Side-chain swaps in a minibinder against a Leptospira dehydratase

The target was 4a-hydroxytetrahydrobiopterin dehydratase from Leptospira, or possibly one domain of it: MNPDWKLEEVKPMKNPLLLTKEELNLFLASFPNWKLERRAQDGIEILTRSYQFTTFIQAFGYLSKIGLLSEKLDHHAEIYNLYGLVKLTVFTHTTKNLTHLDRLFAYQAELLL

The starting design was a 64-residue minibinder: DEEEVEIEEDEDGDISITVYLRKNGNYFTIYIRGPAGAAEPVIAFVRFILDLFRRRYRRRRRRR

A model of the two together, with the target as the first chain:
């Protein structure tokens, strides 16, 4: 059964399961502006998304939505913001590899743009 | 355990906030740079995110 992400509950996941390659590839194909990387500093698998807003007000409005999403999921992203530019980095420290919680966060963060 | 928060203001009054957290090998960073008129809401946002991180960290440390 293929998951339907838009029907997925937006809530914390206790001990989130790792994403399979197939699930990760499906997400990246569906949302190609997200990038998969392995961070050299600590070997953690990450999802990154950059977006250039026209103004800082628009960028900060988005960050406010991301803050509320972070509270709702009990999961956070690293934030790099330079005026209108926003870059989010999503990952799970304890698993080192991406989990379903990372994908849920990234999916919701994309919808909030 | 390390927690660094740096707030800087440039000559035009623009603000930057750098947050660097390290606890038990977990890293968390925030960088925000915006106009000076946004300083108080940016600081409040950073505080909100820091409180979220601290709550998650405390739950993990209470487990045996």

The site combined an exposed strand edge on the target, E78 through L82, with a helical face running from F56 to E71. The binder's third strand paired with that edge, while its first helix lay across the helical face and reached the loop carrying the target's D74 and H76. All the structures and binding outcomes here were computed, and none was measured. Each candidate was built on, and compared with, the best design so far, called the template.

Candidate 1 changed F to V at position 48, in the binder's helix, where the ring had rested on the target's G67. The swap was predicted to lower binding. V48 made no steady contact with the target, and some contacts along the binder's strand shifted. Glycine leaves a shallow patch on a helix surface, and valine was probably too short to reach it. The template stayed as it was.

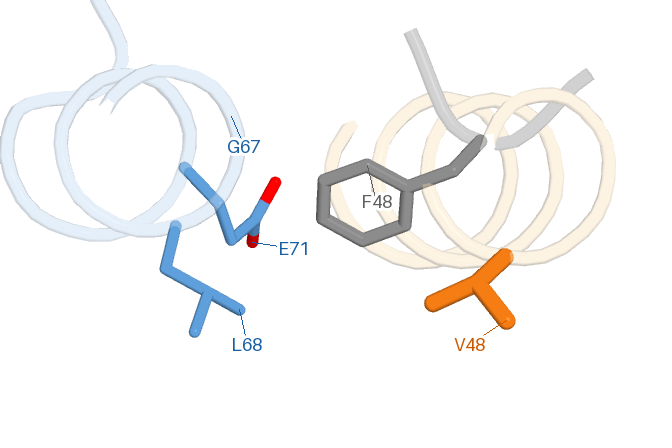
F to V at position 48 near the target's G67, L68 and E71, with the old side chain gray, the new one orange and target residues blue. Each close-up shows one of several predicted models, with close polar atoms joined by dashes; the text goes by what most predictions agree on, which may be fewer bonds.

Candidate 2 combined R to H at position 33, in the pairing strand, with L to Y at position 52, in the helix. R33 had paired through its backbone with the target's N81 and Y83, lain against L82 and Y83, and hydrogen-bonded to Y83; L52 had touched the target's S70 and E71. In the model the pair weakened binding, and it was dropped. H33 kept arginine's contacts. Y52 hydrogen-bonded to the backbone of E71 but left S70, and the binder's R59 lost its salt bridge to the target's D74. The bulkier tyrosine may have disturbed the helix, though the two effects could not be separated.

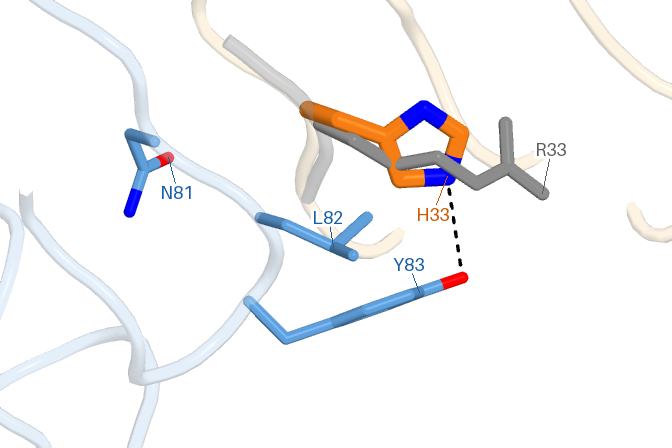
R to H at position 33, beside the target's N81, L82 and Y83.

Candidate 3 changed Y to W at position 31, a binder strand residue whose backbone paired with the target's I79 and N81 and whose ring lay on Y80. Its predicted affinity came out far behind the template's, and it was discarded. No reliable bound arrangement emerged, so there were no new contacts to inspect. Possibly the larger indole could not fit beside Y80 without upsetting the strand pairing.

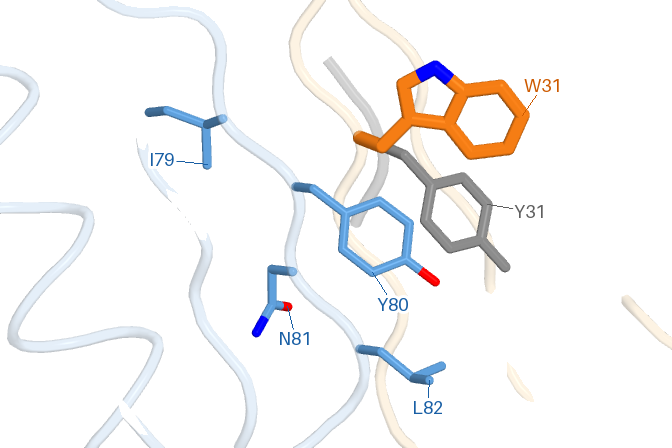
Y to W at position 31, with the target's I79, Y80, N81 and L82.

Candidate 4 changed A to F at position 38, in the loop before the binder's helix, where the methyl group had touched the target's F56. The binder showed a gain in predicted affinity. F38 kept that contact and extended to the target's I57, presumably burying hydrophobic surface that alanine had left open. This became the template.

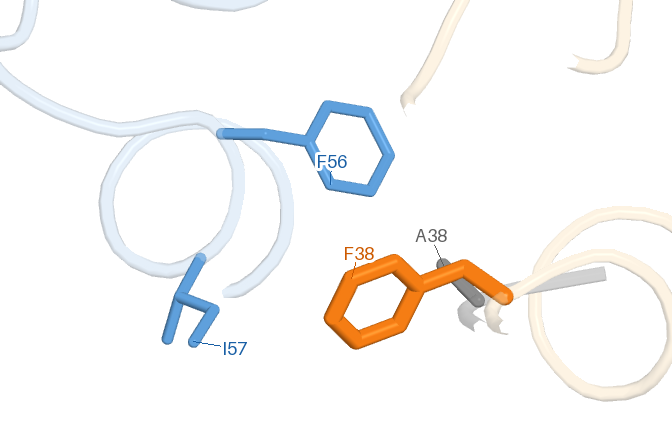
A to F at position 38, next to the target's F56 and I57.

Candidate 5 made two swaps in the binder's strand, F to Y at position 28 and R to M at position 33. F28 had lain against the target's H76, A77 and E78, and R33 against L82 and Y83, with a hydrogen bond to the latter. Predicted binding worsened, and neither swap was kept. Y28 held H76 but traded its other partners for F91 and H93, while M33 preserved the pairing and packing without that hydrogen bond. The shifted ring may have sat less well, but either swap could have been responsible.

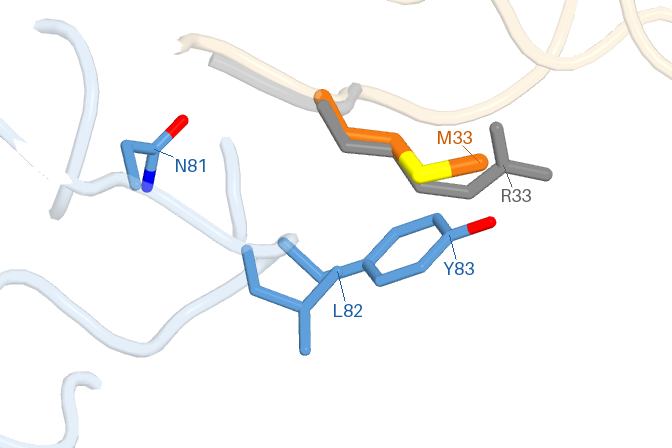
R to M at position 33, with the target's N81, L82 and Y83.

Candidate 6 started from the same residues and contacts, with F to L at position 28 and R to H at position 33. Introducing these was predicted to raise binding. L28 touched only the target's H76, and H33 reproduced arginine's interactions, including the hydrogen bond to Y83. Nearby, the binder's I30 gained contact with the target's I79, so a smaller residue at 28 may have let the strand settle. Histidine had now appeared in both a loss and a gain, and could not be credited by itself. Both swaps entered the template.

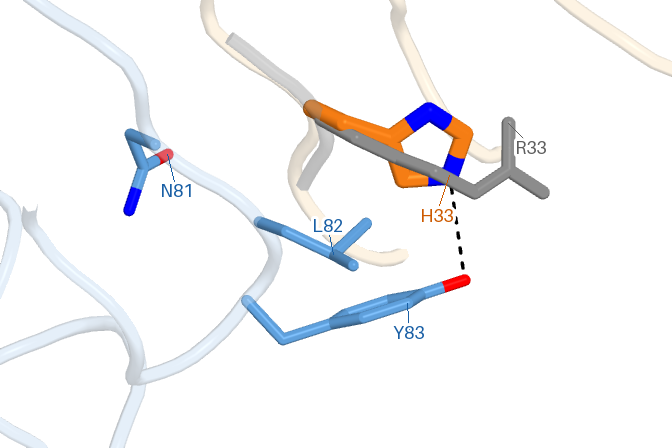
R to H at position 33, shown against the target's N81, L82 and Y83.

Candidate 7 changed V to A at position 46 and L to A at position 50, two binder helix residues with no steady target contact. The pair left modelled binding essentially as it was, and was not adopted. Neither alanine reached the target. Contacts elsewhere came and went, with the binder's Y27 finding the target's R39 and D42, but to no net effect.

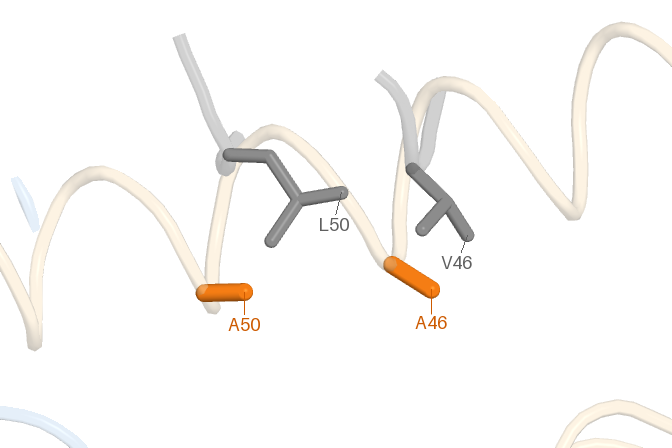
V to A at position 46 and L to A at position 50, with no target residue close enough to draw.

Candidate 8 paired I to L at position 30, in the binder's strand, with I to R at position 49, in its helix. The isoleucines had touched the target's I79 and G67, respectively. Computed affinity came out ahead, making this the new template. L30 only grazed I79, R49 still covered G67, and the binder's F53 came away from the target's H76, so the contacts did not explain the gain. Arginine's long stem and charged tip might suit a shallow patch near the acidic E71, but no salt bridge from R49 appeared, and neither swap was tried alone.

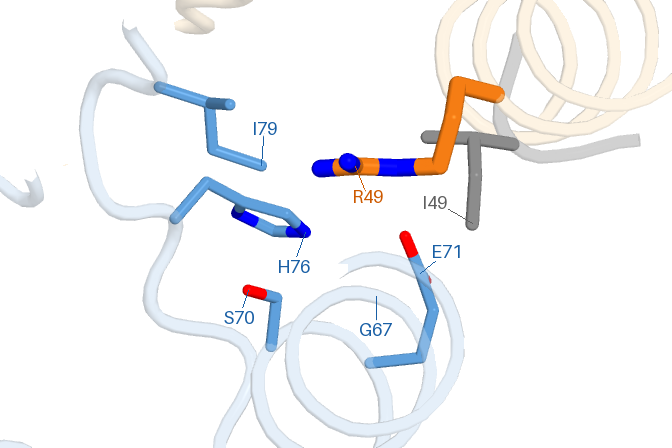
I to R at position 49, among the target's G67, S70, E71, H76 and I79.

Candidate 9 changed R to E at position 64, the binder's C-terminal residue, which had no steady partner on the target. Predicted affinity was on a par with the template's, and the template stood. E64 was equally unengaged, which probably explained why reversing the charge mattered so little.

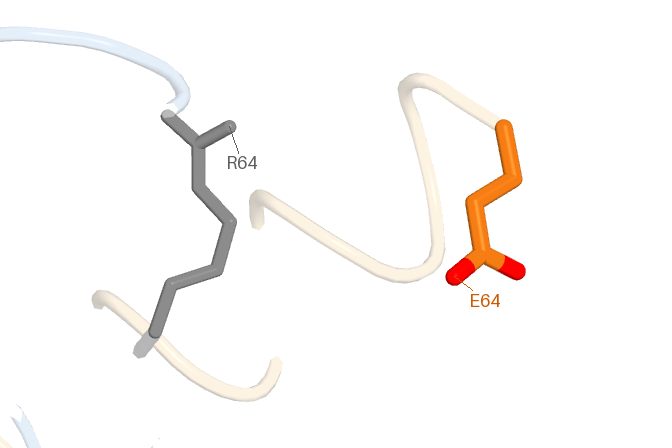
R to E at position 64, with the old binder laid onto the new pose and no target residue near enough to draw.

Candidate 10 changed R to E at position 63, another binder tail residue without a lasting target contact. Computed binding held steady, and the swap was set aside. The glutamate found no partner either, suggesting that the tip of the tail lay outside the interface.

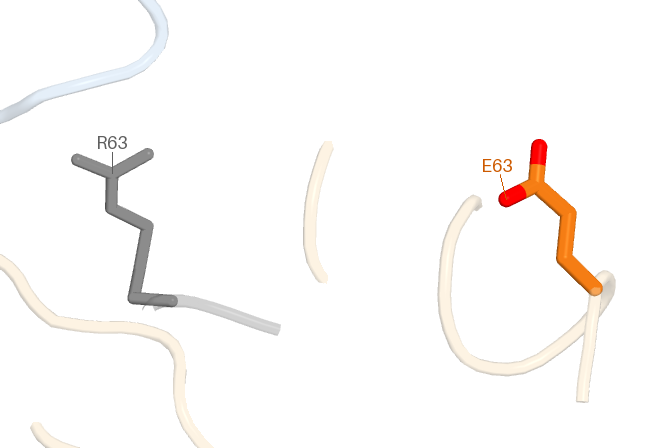
R to E at position 63, with the old binder superposed on the new pose and no target residue in range.

Candidate 11 combined F to Y at position 38 with R to H at position 61. The binder's F38 had covered the target's F56 and I57, while R61, in the tail, had no steady contact. These swaps were predicted to leave binding intact, and were not carried forward. Y38 covered the same residues and H61 stayed free. The patch apparently accepted the same ring with a hydroxyl added.

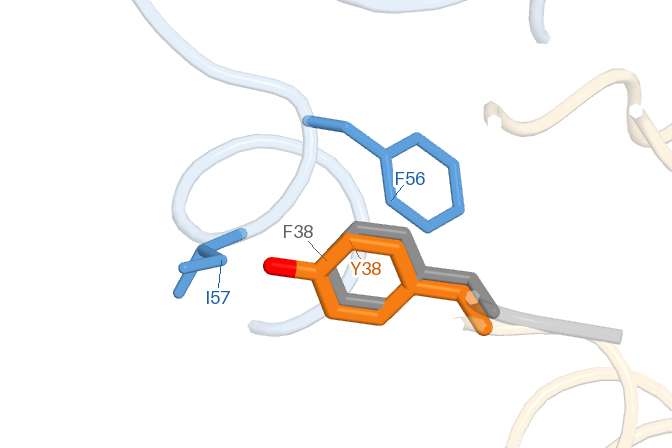
F to Y at position 38, beside the target's F56 and I57.

Candidate 12 changed F to W at position 38, over the target's F56 and I57, and L to K at position 52, where the binder's leucine had touched the target's E71. Together they weakened modelled binding and were dropped. W38 and K52 kept the same partners, and new hydrogen bonds elsewhere did not compensate. Lysine formed no salt bridge with E71 despite its charge. The indole may have been too large, or leucine may have packed better; the contacts did not distinguish these.

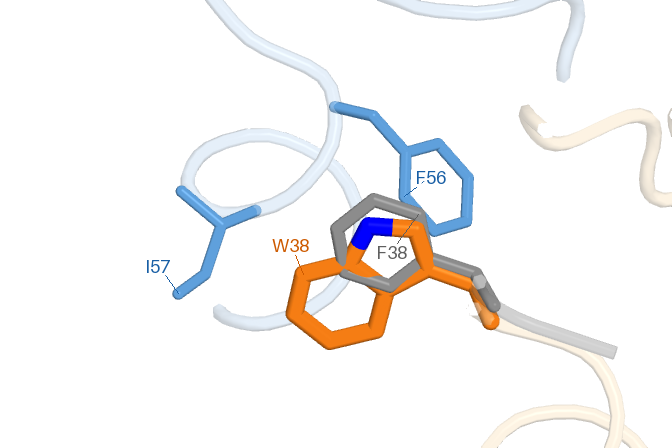
F to W at position 38, against the target's F56 and I57.

Candidate 13 combined R to F at position 56, in the binder's helix, with R to E at position 63, in its unengaged tail. R56 had formed a salt bridge with the target's E71 and had both hydrogen-bonded to and lain against H76. Predicted affinity fell behind, so the template was retained. The new phenylalanine merely touched the target's D74, and E63 remained free. Since the tail swap alone had been neutral, the likely cost was the loss of arginine's polar interactions, which a phenyl ring cannot supply.

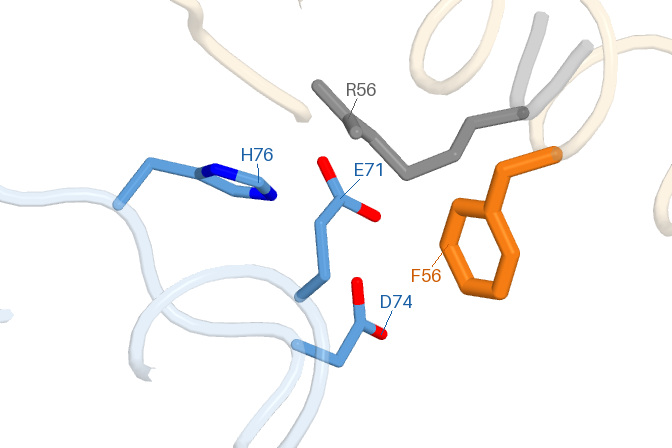
R to F at position 56, near the target's E71, D74 and H76.

Candidate 14 changed I to A at position 32, a binder strand residue in contact with the target's F56, L63 and N81. The result was a loss in predicted affinity, and isoleucine stayed. A32 only brushed N81 and reached neither hydrophobic partner. Trimming the side chain probably left a gap between the target's strand edge and its helix.

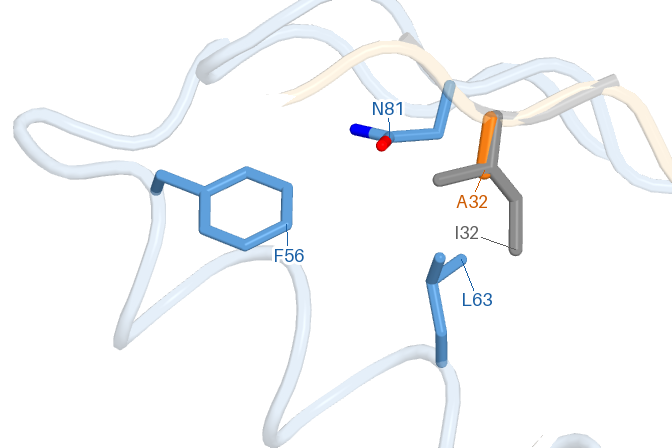
I to A at position 32, with the target's F56, L63 and N81.

Candidate 15 changed R to Y at position 64, at the free end of the binder. Modelled binding was about the same, and the template was unchanged. Tyrosine found no steady contact, just as glutamate had not, presumably because no target surface was within reach.

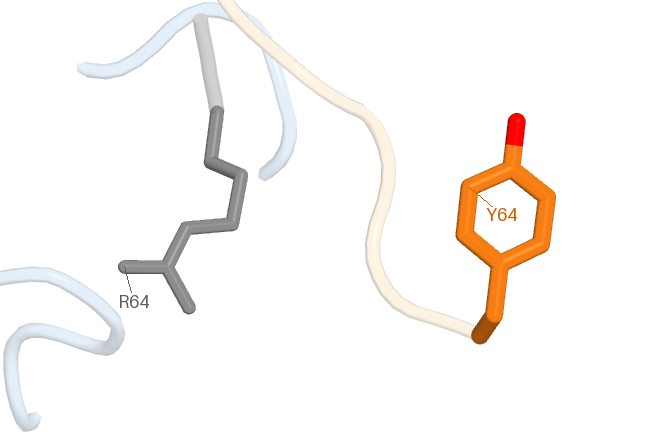
R to Y at position 64, with the old binder overlaid on the new pose and no target residue close enough to show.

Candidate 16 paired P to F at position 41, early in the binder's helix, with R to Y at position 63. P41 had only grazed the target's F60, and R63 had no steady partner. Introducing them was predicted to lower binding sharply, and both were discarded. The complex could not be modelled with confidence. Position 41 was the likelier cause, given that the tail had tolerated other swaps: phenylalanine may have crowded F60, or proline may have helped shape the start of the helix.

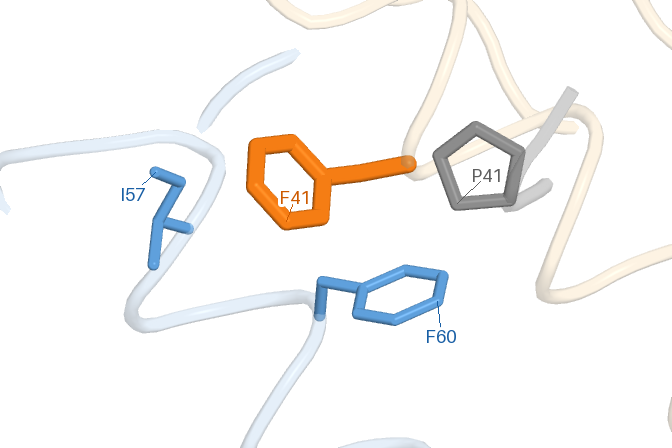
P to F at position 41, near the target's I57 and F60.

Candidate 17 changed H to Y at position 33, where the binder's histidine had paired with the target's N81 and Y83, lain against L82 and Y83, and hydrogen-bonded to Y83. The swap left computed binding roughly as it was, and histidine was kept. Y33 preserved the backbone pairing and the L82 contact, but gave up the other Y83 interactions and met Y80 instead. That extra hydrogen bond therefore seemed dispensable, at least when other packing replaced it.

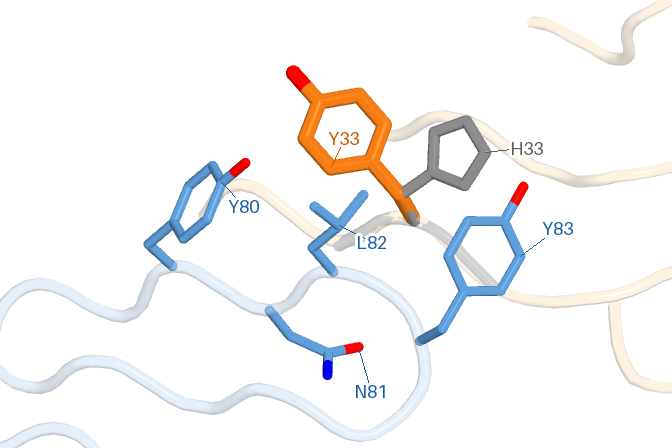
H to Y at position 33, alongside the target's Y80, N81, L82 and Y83.

Candidate 18 combined T to R at position 29, in the binder's strand, with F to V at position 45, in its helix. T29 had touched the target's E78 and paired with I79, while F45 had spanned the target's F60, L63 and S64. Predicted affinity came out behind, and the template stood. R29 kept threonine's contacts without forming a salt bridge to E78. V45 reached only F60, and the binder's I32 also lost L63. Poorer hydrophobic packing was the plausible cause, although the valine swap was not tested alone.

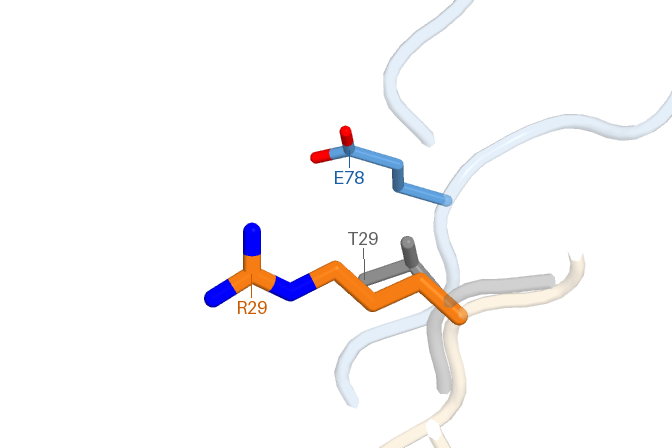
T to R at position 29, beside the target's E78.

Candidate 19 changed D to F at position 14, in the binder's second strand, and V to M at position 42, in its helix. D14 had touched and hydrogen-bonded to the target's Y83, and V42 had sat against the target's F56 and F60. The binder showed a loss in predicted affinity, and neither swap was kept. F14 still touched Y83 but could not hydrogen-bond to it, while M42 kept valine's partners. The missing bond or a poorer fit of the longer methionine could each have contributed.

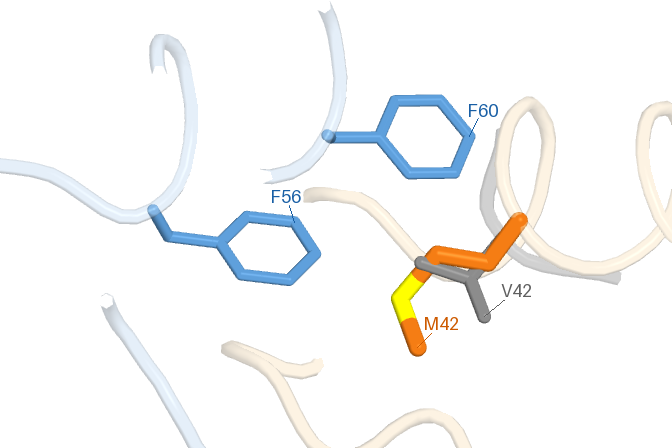
V to M at position 42, against the target's F56 and F60.

The best design overall was candidate 8, which carried L28, L30, H33, F38 and R49. It was predicted to bind far better than the starting design, with a confidently modelled interface.

Its sequence was: DEEEVEIEEDEDGDISITVYLRKNGNYLTLYIHGPAGFAEPVIAFVRFRLDLFRRRYRRRRRRR

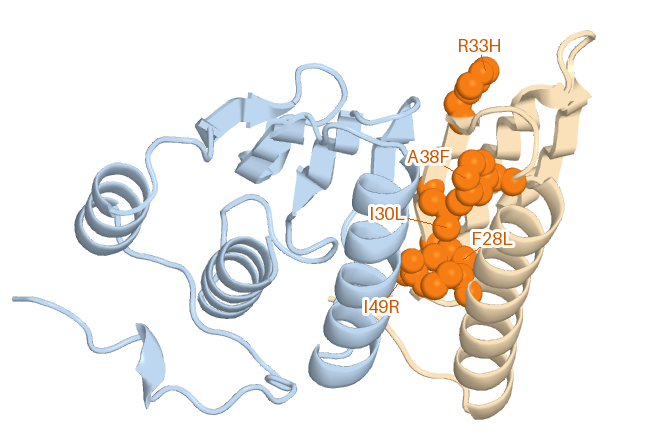
The whole final complex, with the target pale blue, the binder pale orange and side chains that differ from the start shown as orange spheres.

Against this target, the predictions favored a binder strand paired through positions 29, 31 and 33 with the target's I79, N81 and Y83. Tyrosine suited position 31 far better than tryptophan, while histidine and tyrosine served equally at 33. The target's hydrophobic face, F56, I57, F60 and L63, favored isoleucine over alanine at binder position 32 and a phenylalanine or tyrosine ring at 38. Its G67 patch favored phenylalanine over valine at 48, and arginine at 56 supplied the charge and hydrogen bonding that matched the target's E71 and H76.

Evidence from paired swaps was less direct, but supported keeping the binder's D14, P41, V42, F45 and L52, and adopting L28 with H33 and L30 with R49. The predictions argued against shrinking side chains on the hydrophobic face, replacing polar partners with phenylalanine, and adding bulk at 31 or, probably, 41. Swaps at binder positions 46 and 50 and at the tip of the tail offered no predicted gain.